# Designing a minibinder against a killer toxin Kp4 domain

The surface the binder covers is a patch of strands and surrounding loops, where polar side chains and exposed backbone mix with a few aromatic and aliphatic groups. It belongs to a killer toxin Kp4 domain-containing protein from Dikarya, and the sequence here may be just one domain of that protein. All structures and effects on binding described below are computed predictions, not laboratory measurements.

Target sequence: MQISQLLLATVAGLATTTSAALGINCRGSSLCSGDHVLSELNTKVQALPDSNTYGNGVHIACVGHICAFLQNISGTKTGAEVKQYVQNLLNHGCKTCGSDPTEPGNNVDNGELTVNYVSSP

Starting binder: SDDIFSFFSSKDARAFDKAMNDFYSFRDKNEGSSKGRAASDFARRFEKNFGARGARAAREMRSRRFKSNDDFFNFMGNQFDRQARRLERAA

Backbone model:
């Protein structure tokens, strides 16, 4: 009478993931270039006040045309939070551009800090 | 005729940058999808955001016969890159 462990096996057959949600990544515009750009950008970001707040689309810091900004968030994020997001991109191995989810679950759909090319820094 | 984003002027640079980055987020979320509806889905979002000003671009996204979602993504990336360079030179 030890059949209680079969309950977990039946769900896996129905919920096979076909395409995973996109987590932390180093993608961006084809105009993203420069092996040192993200580390330079992070240096600027680390100098910002922790108490600052940023909404969607605000260019938080830029190196040339490569800027950090938030996308798809609710409300605002603090400078302290943004510092962690950009550091996460560096730790992930990104050199120039990338996106870090702002919410648990490693899914950019729920909000992201993105580093990407902009036409007007 | 091939420049679907030429309606963005230098006074629209912030709106253009938002549109370009919305596209990259959309591409990243839809990469690997087998459904083949990326062009119509993005066109709907784009038209909602830009109304009559974006209607020609949205119509081009809908009416072109892209061979795959990747074909659409490459077309759009090229369109955004070309317009971004034009706005950069005009600044």
């Amino acid at each position: 009478m030890q059949i209680s462990q079969l309950l977990l096996a039946t769900v896996a057959g129905l919920a096979t993931t076909t395409s995973a949600a996109l987590g932390i990544n180093c993608r961006g515009s084809s105009l993203c270039s420069g092996d040192h750009v993200l580390s330079e950008l992070n240096t600027k970001v680390q100098a910002l006040p922790d108490s600052n707040t940023y909404g969607n689309g605000v260019h938080i810091a830029c190196v040339g045309h490569i800027c950090a900004f938030l996308q798809n968030i609710s409300g605002t994020k603090t400078g302290a939070e943004v510092k962690q997001y950009v550091q996460n991109l560096l730790n992930h191995g990104c050199k120039t551009c990338g996106s870090d989810p702002t919410e648990p679950g490693n899914n950019v759909d729920n909000g992201e800090l993105t580093v990407n090319y902009v036409s007007s820094p | 005729s091939d420049d679907i984003f030429s309606f963005f002027s230098s006074k629209d640079a912030r709106a253009f940058d938002k549109a370009m980055n919305d596209f990259y987020s959309f591409r990243d979320k839809n990469e690997g999808s087998s459904k083949g509806r990326a062009a119509s889905d993005f066109a709907r979002r784009f038209e909602k955001n830009f109304g009559a000003r974006g209607a020609r671009a949205a119509r081009e996204m809908r009416s072109r016969r892209f061979k795959s979602n990747d074909d659409f993504f490459n077309f759009m990336g090229n369109q955004f890159d070309r317009q971004a360079r034009r706005l950069e030179r005009a600044a």

The binder is a helical protein of 91 residues, and the prediction cannot place its starting version on the target with confidence. Each design adds one mutation to the running best, initially that starting sequence, and is compared with it.

## E31G

Glycine replaces binder Glu31, a loop residue with no established target contacts. The design scores below the running best. Its placement stays uncertain, so contacts offer no explanation, though glycine may make the loop too flexible.

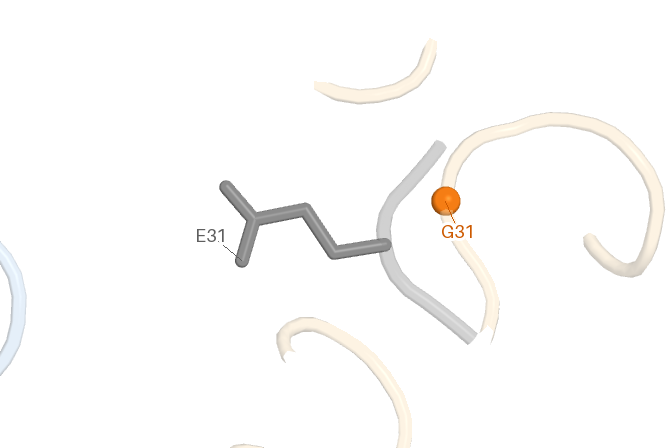
E31G with the old binder laid onto the new pose and no target residue near enough to draw; close-ups show the old side chain in gray, the new in orange and target residues in blue. Each close-up shows one of several predicted models, with close polar atoms joined by dashes; the text counts only contacts that most of the models share.

## R85Y

Binder Arg85, in helix 4 and without a known partner, becomes tyrosine. The mutation is predicted to impair binding. Trading a flexible, charged side chain for an aromatic ring yields no dependable interface.

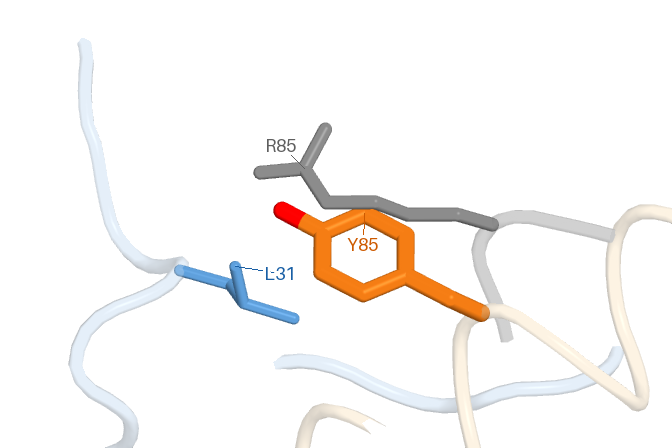
R85Y, shown with target Leu31.

## D17L

In helix 1, binder Asp17 has no assignable contacts and changes to leucine. This design falls below the running best. The similarly sized but hydrophobic side chain finds no reliable place on the target.

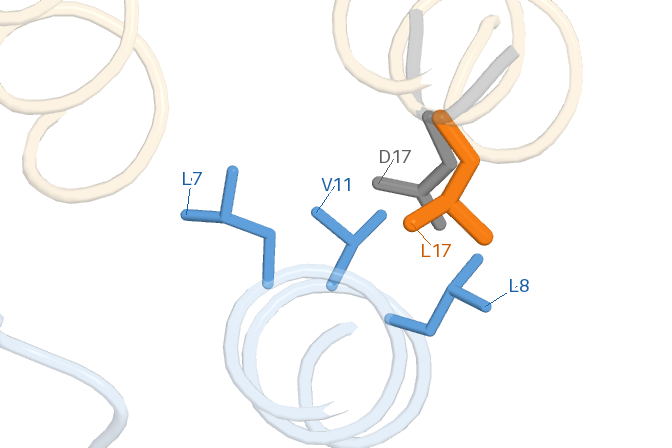
D17L with target Leu7, Leu8 and Val11, the old binder laid onto the new pose.

## R85K

Binder Arg85, still without a defined contact, now becomes lysine. The design scores about level with the running best and is not kept. The pose remains unsettled, but the contrast with tyrosine suggests that this position prefers a long, positive side chain.

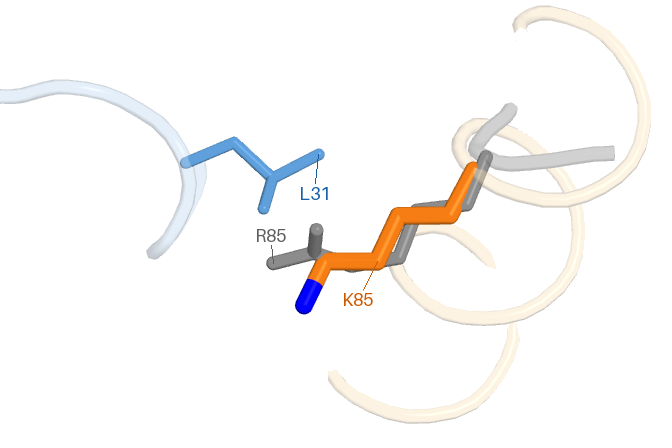
R85K, shown with target Leu31.

## R14F

Phenylalanine takes the place of binder Arg14 in helix 1, whose partners are unknown. Predicted binding weakens. The ring adds hydrophobic surface without securing a position on the target.

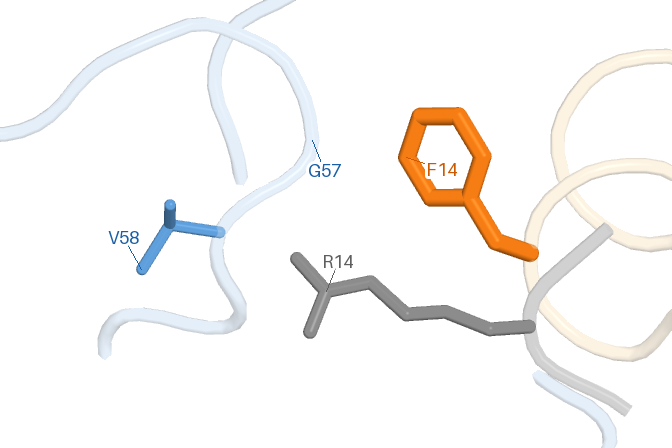
R14F, shown with target Gly57 and Val58.

## K29P

Binder Lys29, at the end of helix 1 and with no trustworthy contacts, becomes proline. The result scores below the running best. Docking is still ambiguous; proline lacks a backbone NH and may distort the last turn of the helix.

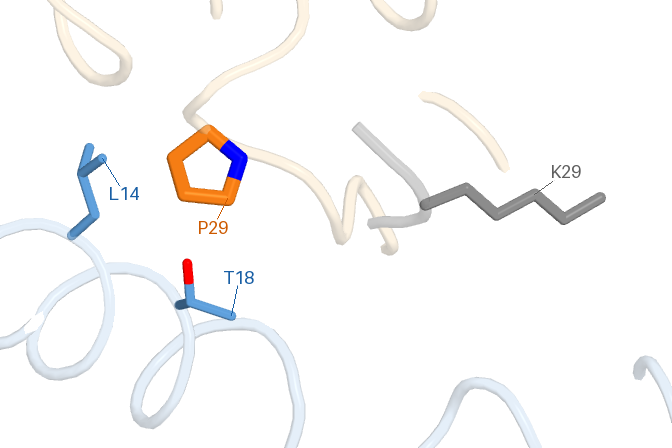
K29P with target Leu14 and Thr18, the old binder laid onto the new pose.

## E88I

In helix 4, isoleucine replaces binder Glu88, which has no identified partner. The model predicts impaired binding. No clear contacts emerge to say why, although β-branched isoleucine is somewhat less at home in a helix than glutamate.

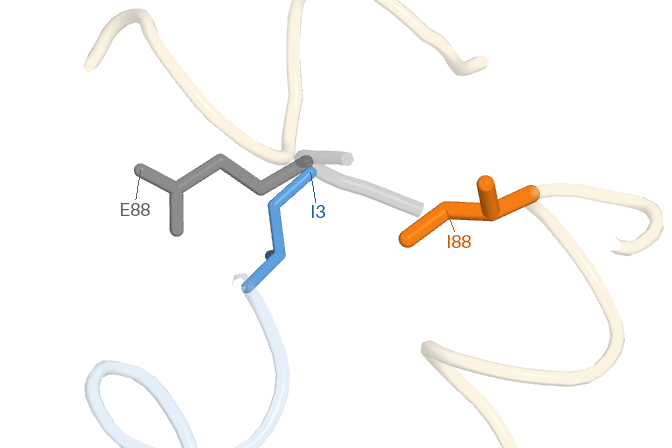
E88I with target Ile3, the old binder laid onto the new pose.

## N21P

Binder Asn21 lies midway along helix 1, with no established contacts, and changes to proline. The design ranks beneath the running best. It has no settled pose, and a proline here probably kinks the helix.

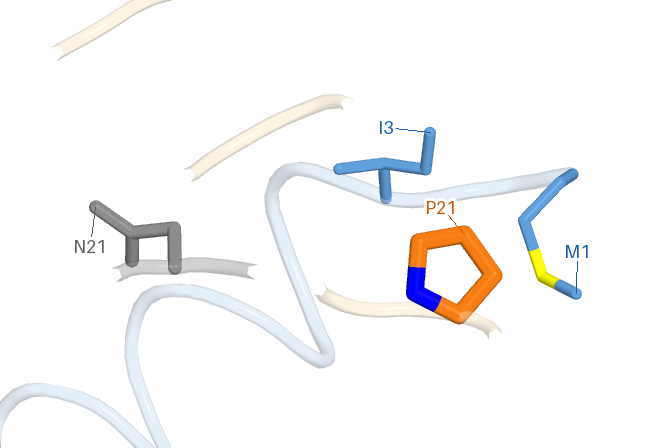
N21P with target Met1 and Ile3, the old binder laid onto the new pose.

## D81I

Isoleucine replaces binder Asp81, a helix 4 residue with no defined partner. Binding is expected to suffer. The placement remains doubtful, and the loss of a hydrogen-bonding carboxylate is only a possible cause.

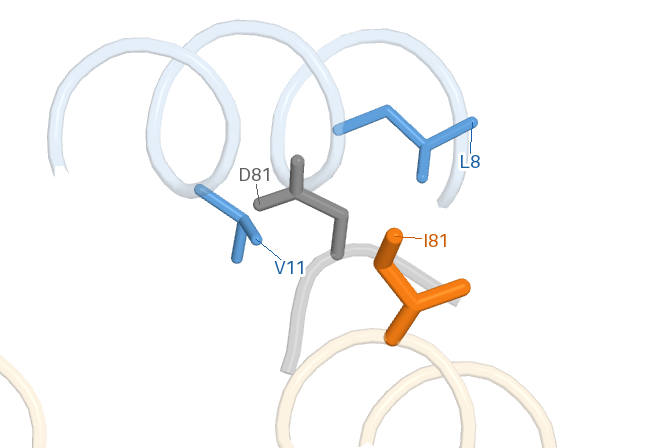
D81I with target Leu8 and Val11, the old binder laid onto the new pose.

## D22R

Binder Asp22 in helix 1, whose contacts are undetermined, becomes arginine. This charge reversal scores below the running best. No credible interface appears, though the added bulk or positive charge may be unwelcome.

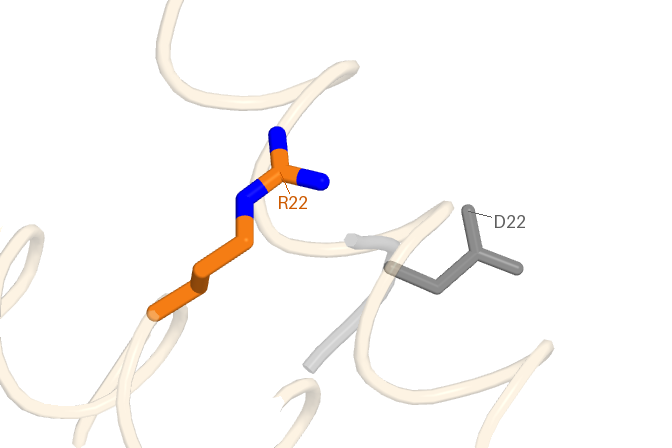
D22R with the old binder laid onto the new pose and no target residue near enough to draw.

## D17N

Binder Asp17, still lacking a known partner, changes to asparagine. The mutation is predicted to impair binding. The pose is unresolved, but asparagine keeps the shape of aspartate and loses ground as leucine does, which hints that the negative charge matters.

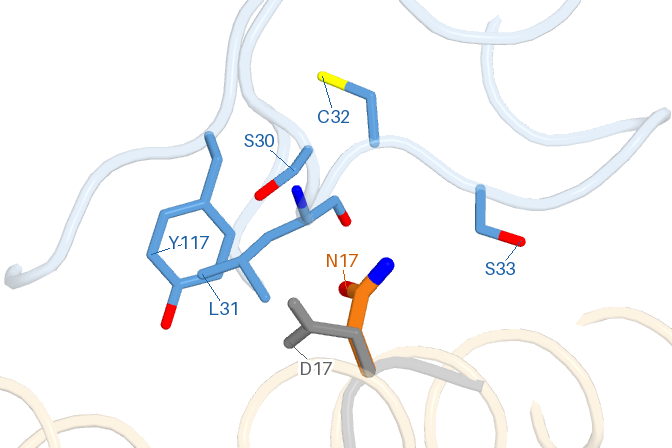
D17N with target Ser30, Leu31, Cys32, Ser33 and Tyr117, the old binder laid onto the new pose.

## A84R

Arginine replaces binder Ala84 in helix 4, where no contacts can be assigned. The running best scores above this design. With the binder still unplaced, crowding by the much larger side chain is only a guess.

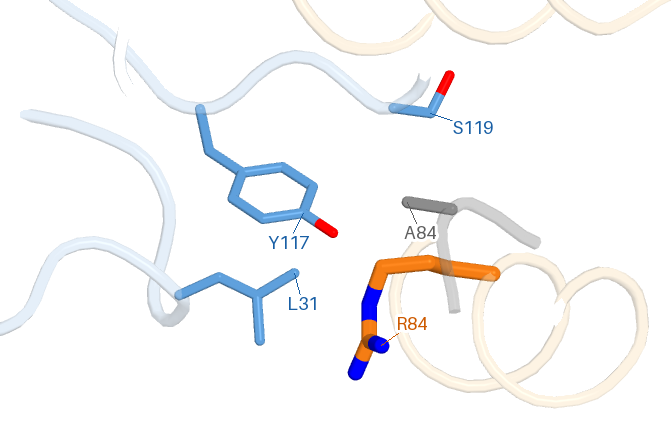
A84R, shown with target Leu31, Tyr117 and Ser119.

## R14Y

Binder Arg14, with no defined contacts, now becomes tyrosine. Predicted binding declines. Again no firm pose forms, and since both aromatic replacements lose ground, the charge or flexibility of arginine may be useful here.

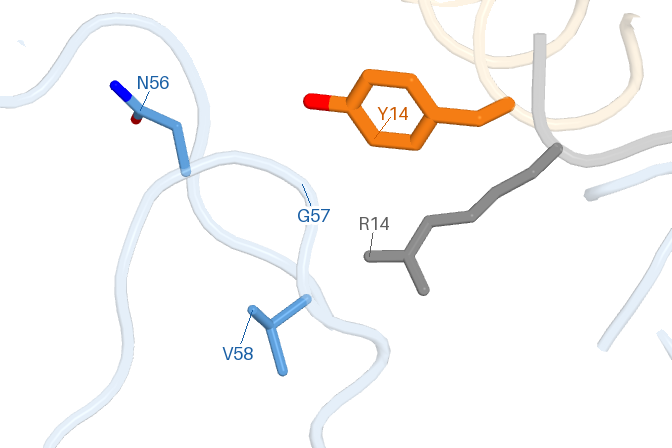
R14Y, shown with target Asn56, Gly57 and Val58.

## D22G

Glycine replaces binder Asp22, which has no identified partner. Predicted binding is essentially unchanged, and the mutation is not kept. Gly22 just grazes target Gln71. The aspartate seems dispensable, so the trouble with arginine probably lies in what it adds.

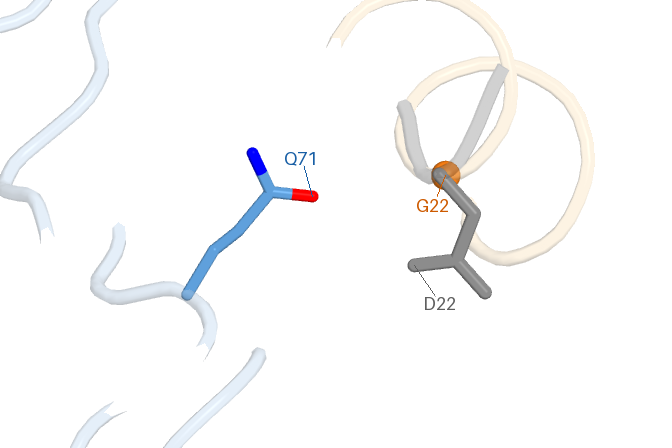
D22G, shown with target Gln71.

## L87A

Binder Leu87 in helix 4, without established target contacts, becomes alanine. The design scores below the running best. Its pose is too uncertain to explain this, but the shorter side chain could weaken packing within the binder.

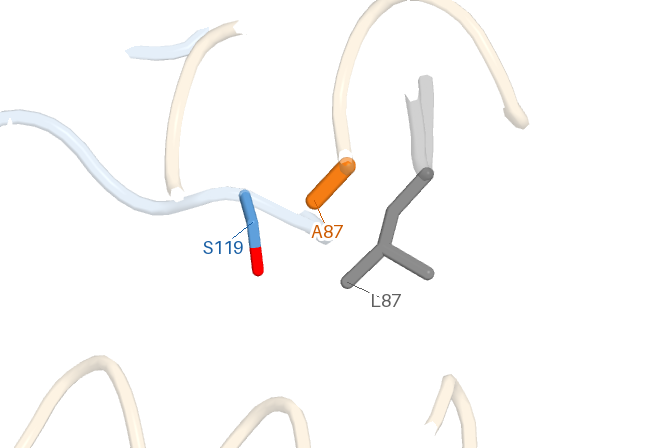
L87A, shown with target Ser119.

## L87K

The same binder Leu87, still with no known partner, changes to lysine. This is predicted to impair binding. No reliable contacts form, and the losses with both alanine and lysine suggest a need for hydrophobic bulk.

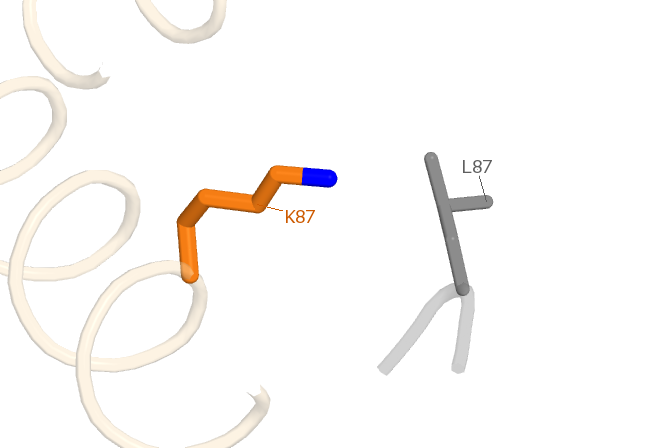
L87K with the old binder laid onto the new pose and no target residue near enough to draw.

## N21Q

Binder Asn21 in helix 1, with no assignable contacts, becomes glutamine. The design scores above the running best and takes its place.

The binder now has a defined pose. Gln21 rests against target Phe69 and forms a hydrogen bond with the backbone of target Tyr117. Its extra methylene probably lets the amide reach that strand while supplying surface for the aromatic ring. Glutamine also favors a helix more than asparagine does, whereas proline tends to break one.

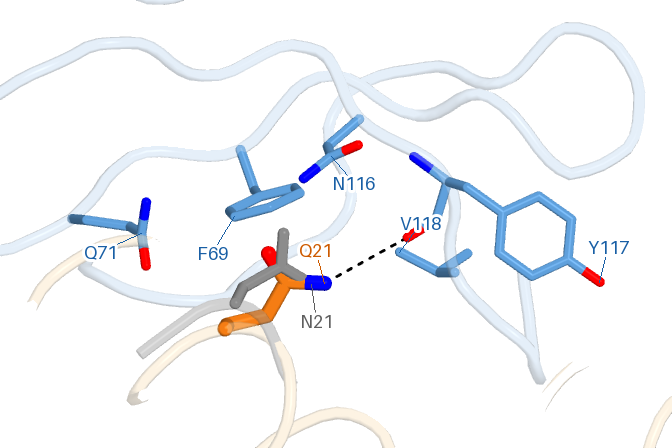
N21Q, shown with target Phe69, Gln71, Asn116, Tyr117 and Val118.

## E88A

In the running best, which carries N21Q, binder Glu88 in helix 4 lies against target His65 and hydrogen-bonds to target Tyr117. It changes to alanine. The mutation is predicted to improve binding and is carried forward.

Ala88 only brushes target His65, Tyr117 and Ser119, and binder Phe16 loses its packing against target Ser119. These thinner contacts do not explain the gain. Possibly the hydrogen bond does not repay the cost of partly burying a charge, and a small, helix-favoring residue fits more easily. Isoleucine also removes the charge yet scores below its parent, but it is bulkier and is tested without Gln21.

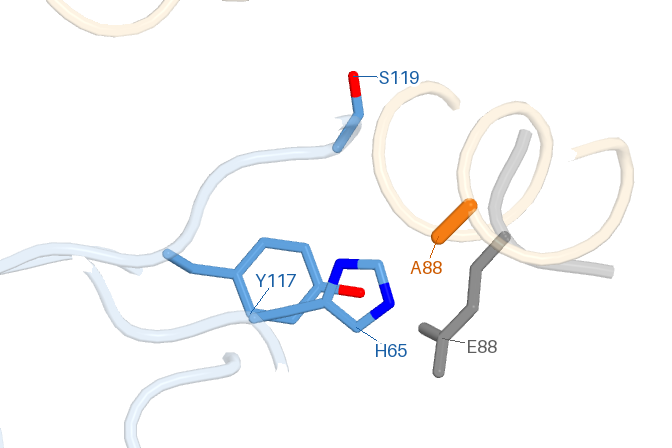
E88A, shown with target His65, Tyr117 and Ser119.

## D28N

With N21Q/E88A in place, binder Asp28 near the end of helix 1 packs against target Leu22 and forms a salt bridge with target Arg27. It becomes asparagine. The design scores far above the running best and replaces it.

Asn28 gives up the salt bridge, hydrogen-bonds to target Ser99 and Glu112, and makes a backbone-to-backbone hydrogen bond with target Leu22. Further hydrogen bonds appear nearby: the backbone of binder Gln21 bonds to target Gln71, and binder Ser25 to target Asn72 and Glu112.

The likely reason is that aspartate would repel target Glu112, while the similarly sized amide can donate a hydrogen bond to it. That may let the whole stretch of helix settle against the target.

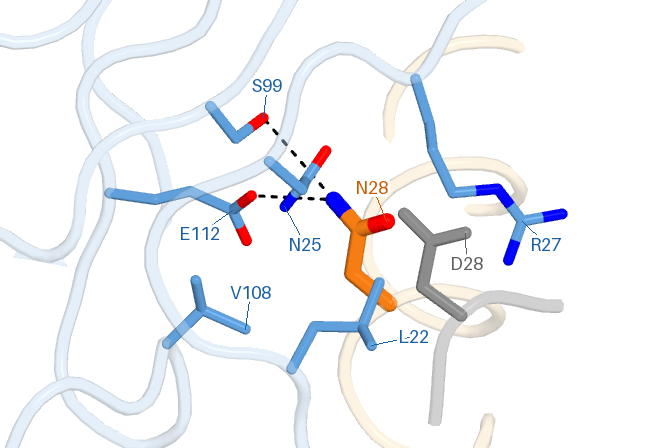
D28N, shown with target Leu22, Asn25, Arg27, Ser99, Val108 and Glu112.

## N21Q/D28N/E88A

The best design overall combines these three mutations. It scores far above the starting binder, and its interface is predicted with confidence.

Final binder: SDDIFSFFSSKDARAFDKAMQDFYSFRNKNEGSSKGRAASDFARRFEKNFGARGARAAREMRSRRFKSNDDFFNFMGNQFDRQARRLARAA

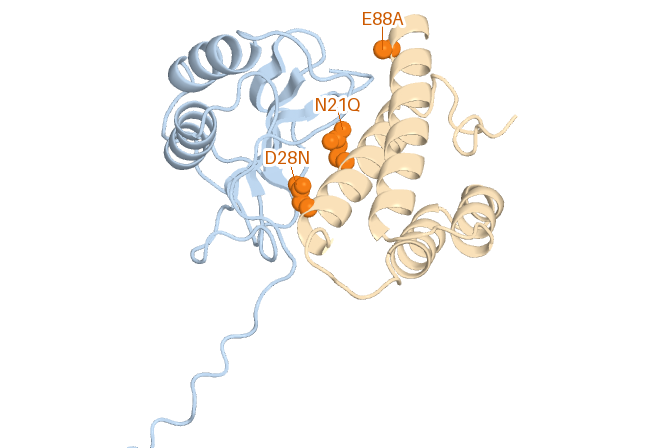
The whole final complex, with the target in pale blue, the binder in pale orange and the side chains that differ from the start as orange spheres.

## What the predictions favor on this target

Binder helix 1 carries most of the interface, largely through hydrogen bonds. The predictions favor glutamine at binder position 21, long enough to pack on target Phe69 and bond with target Asn116 and the Tyr117 backbone. At binder position 28 they favor a neutral amide facing target Ser99 and Glu112, supported by binder Ser25.

At one end of this stretch, binder Asp17 hydrogen-bonds to target Ser119 and Ser120. At the other, binder Lys29 and Gly32 bond backbone to backbone with target Ala21 and Ala20, and binder Glu31 forms a salt bridge with target Arg27. Binder Tyr24 packs on target Gly28 and Ser29. Binder Arg27 bonds to the target Gly28 backbone but sits near the like charge of target Arg27, a pairing no design probes.

Helix 4 supplies a second patch. Binder Asp81 hydrogen-bonds to target Ser29 and Ser30, binder Arg85 packs on target Leu31, and binder Ala84 on target Tyr117. Alanine is favored at binder positions 84 and 88, and a long, positive side chain at 85.

The predictions disfavor acidic residues at binder positions 28 and 88, even though each makes an attractive-looking contact. They also argue against proline in helix 1, aromatics at 14 or 85, arginine at 22, and replacing binder Asp17, Glu31, Asp81 or Leu87. These further cautions are less certain, because they come from designs whose placement on the target is unresolved.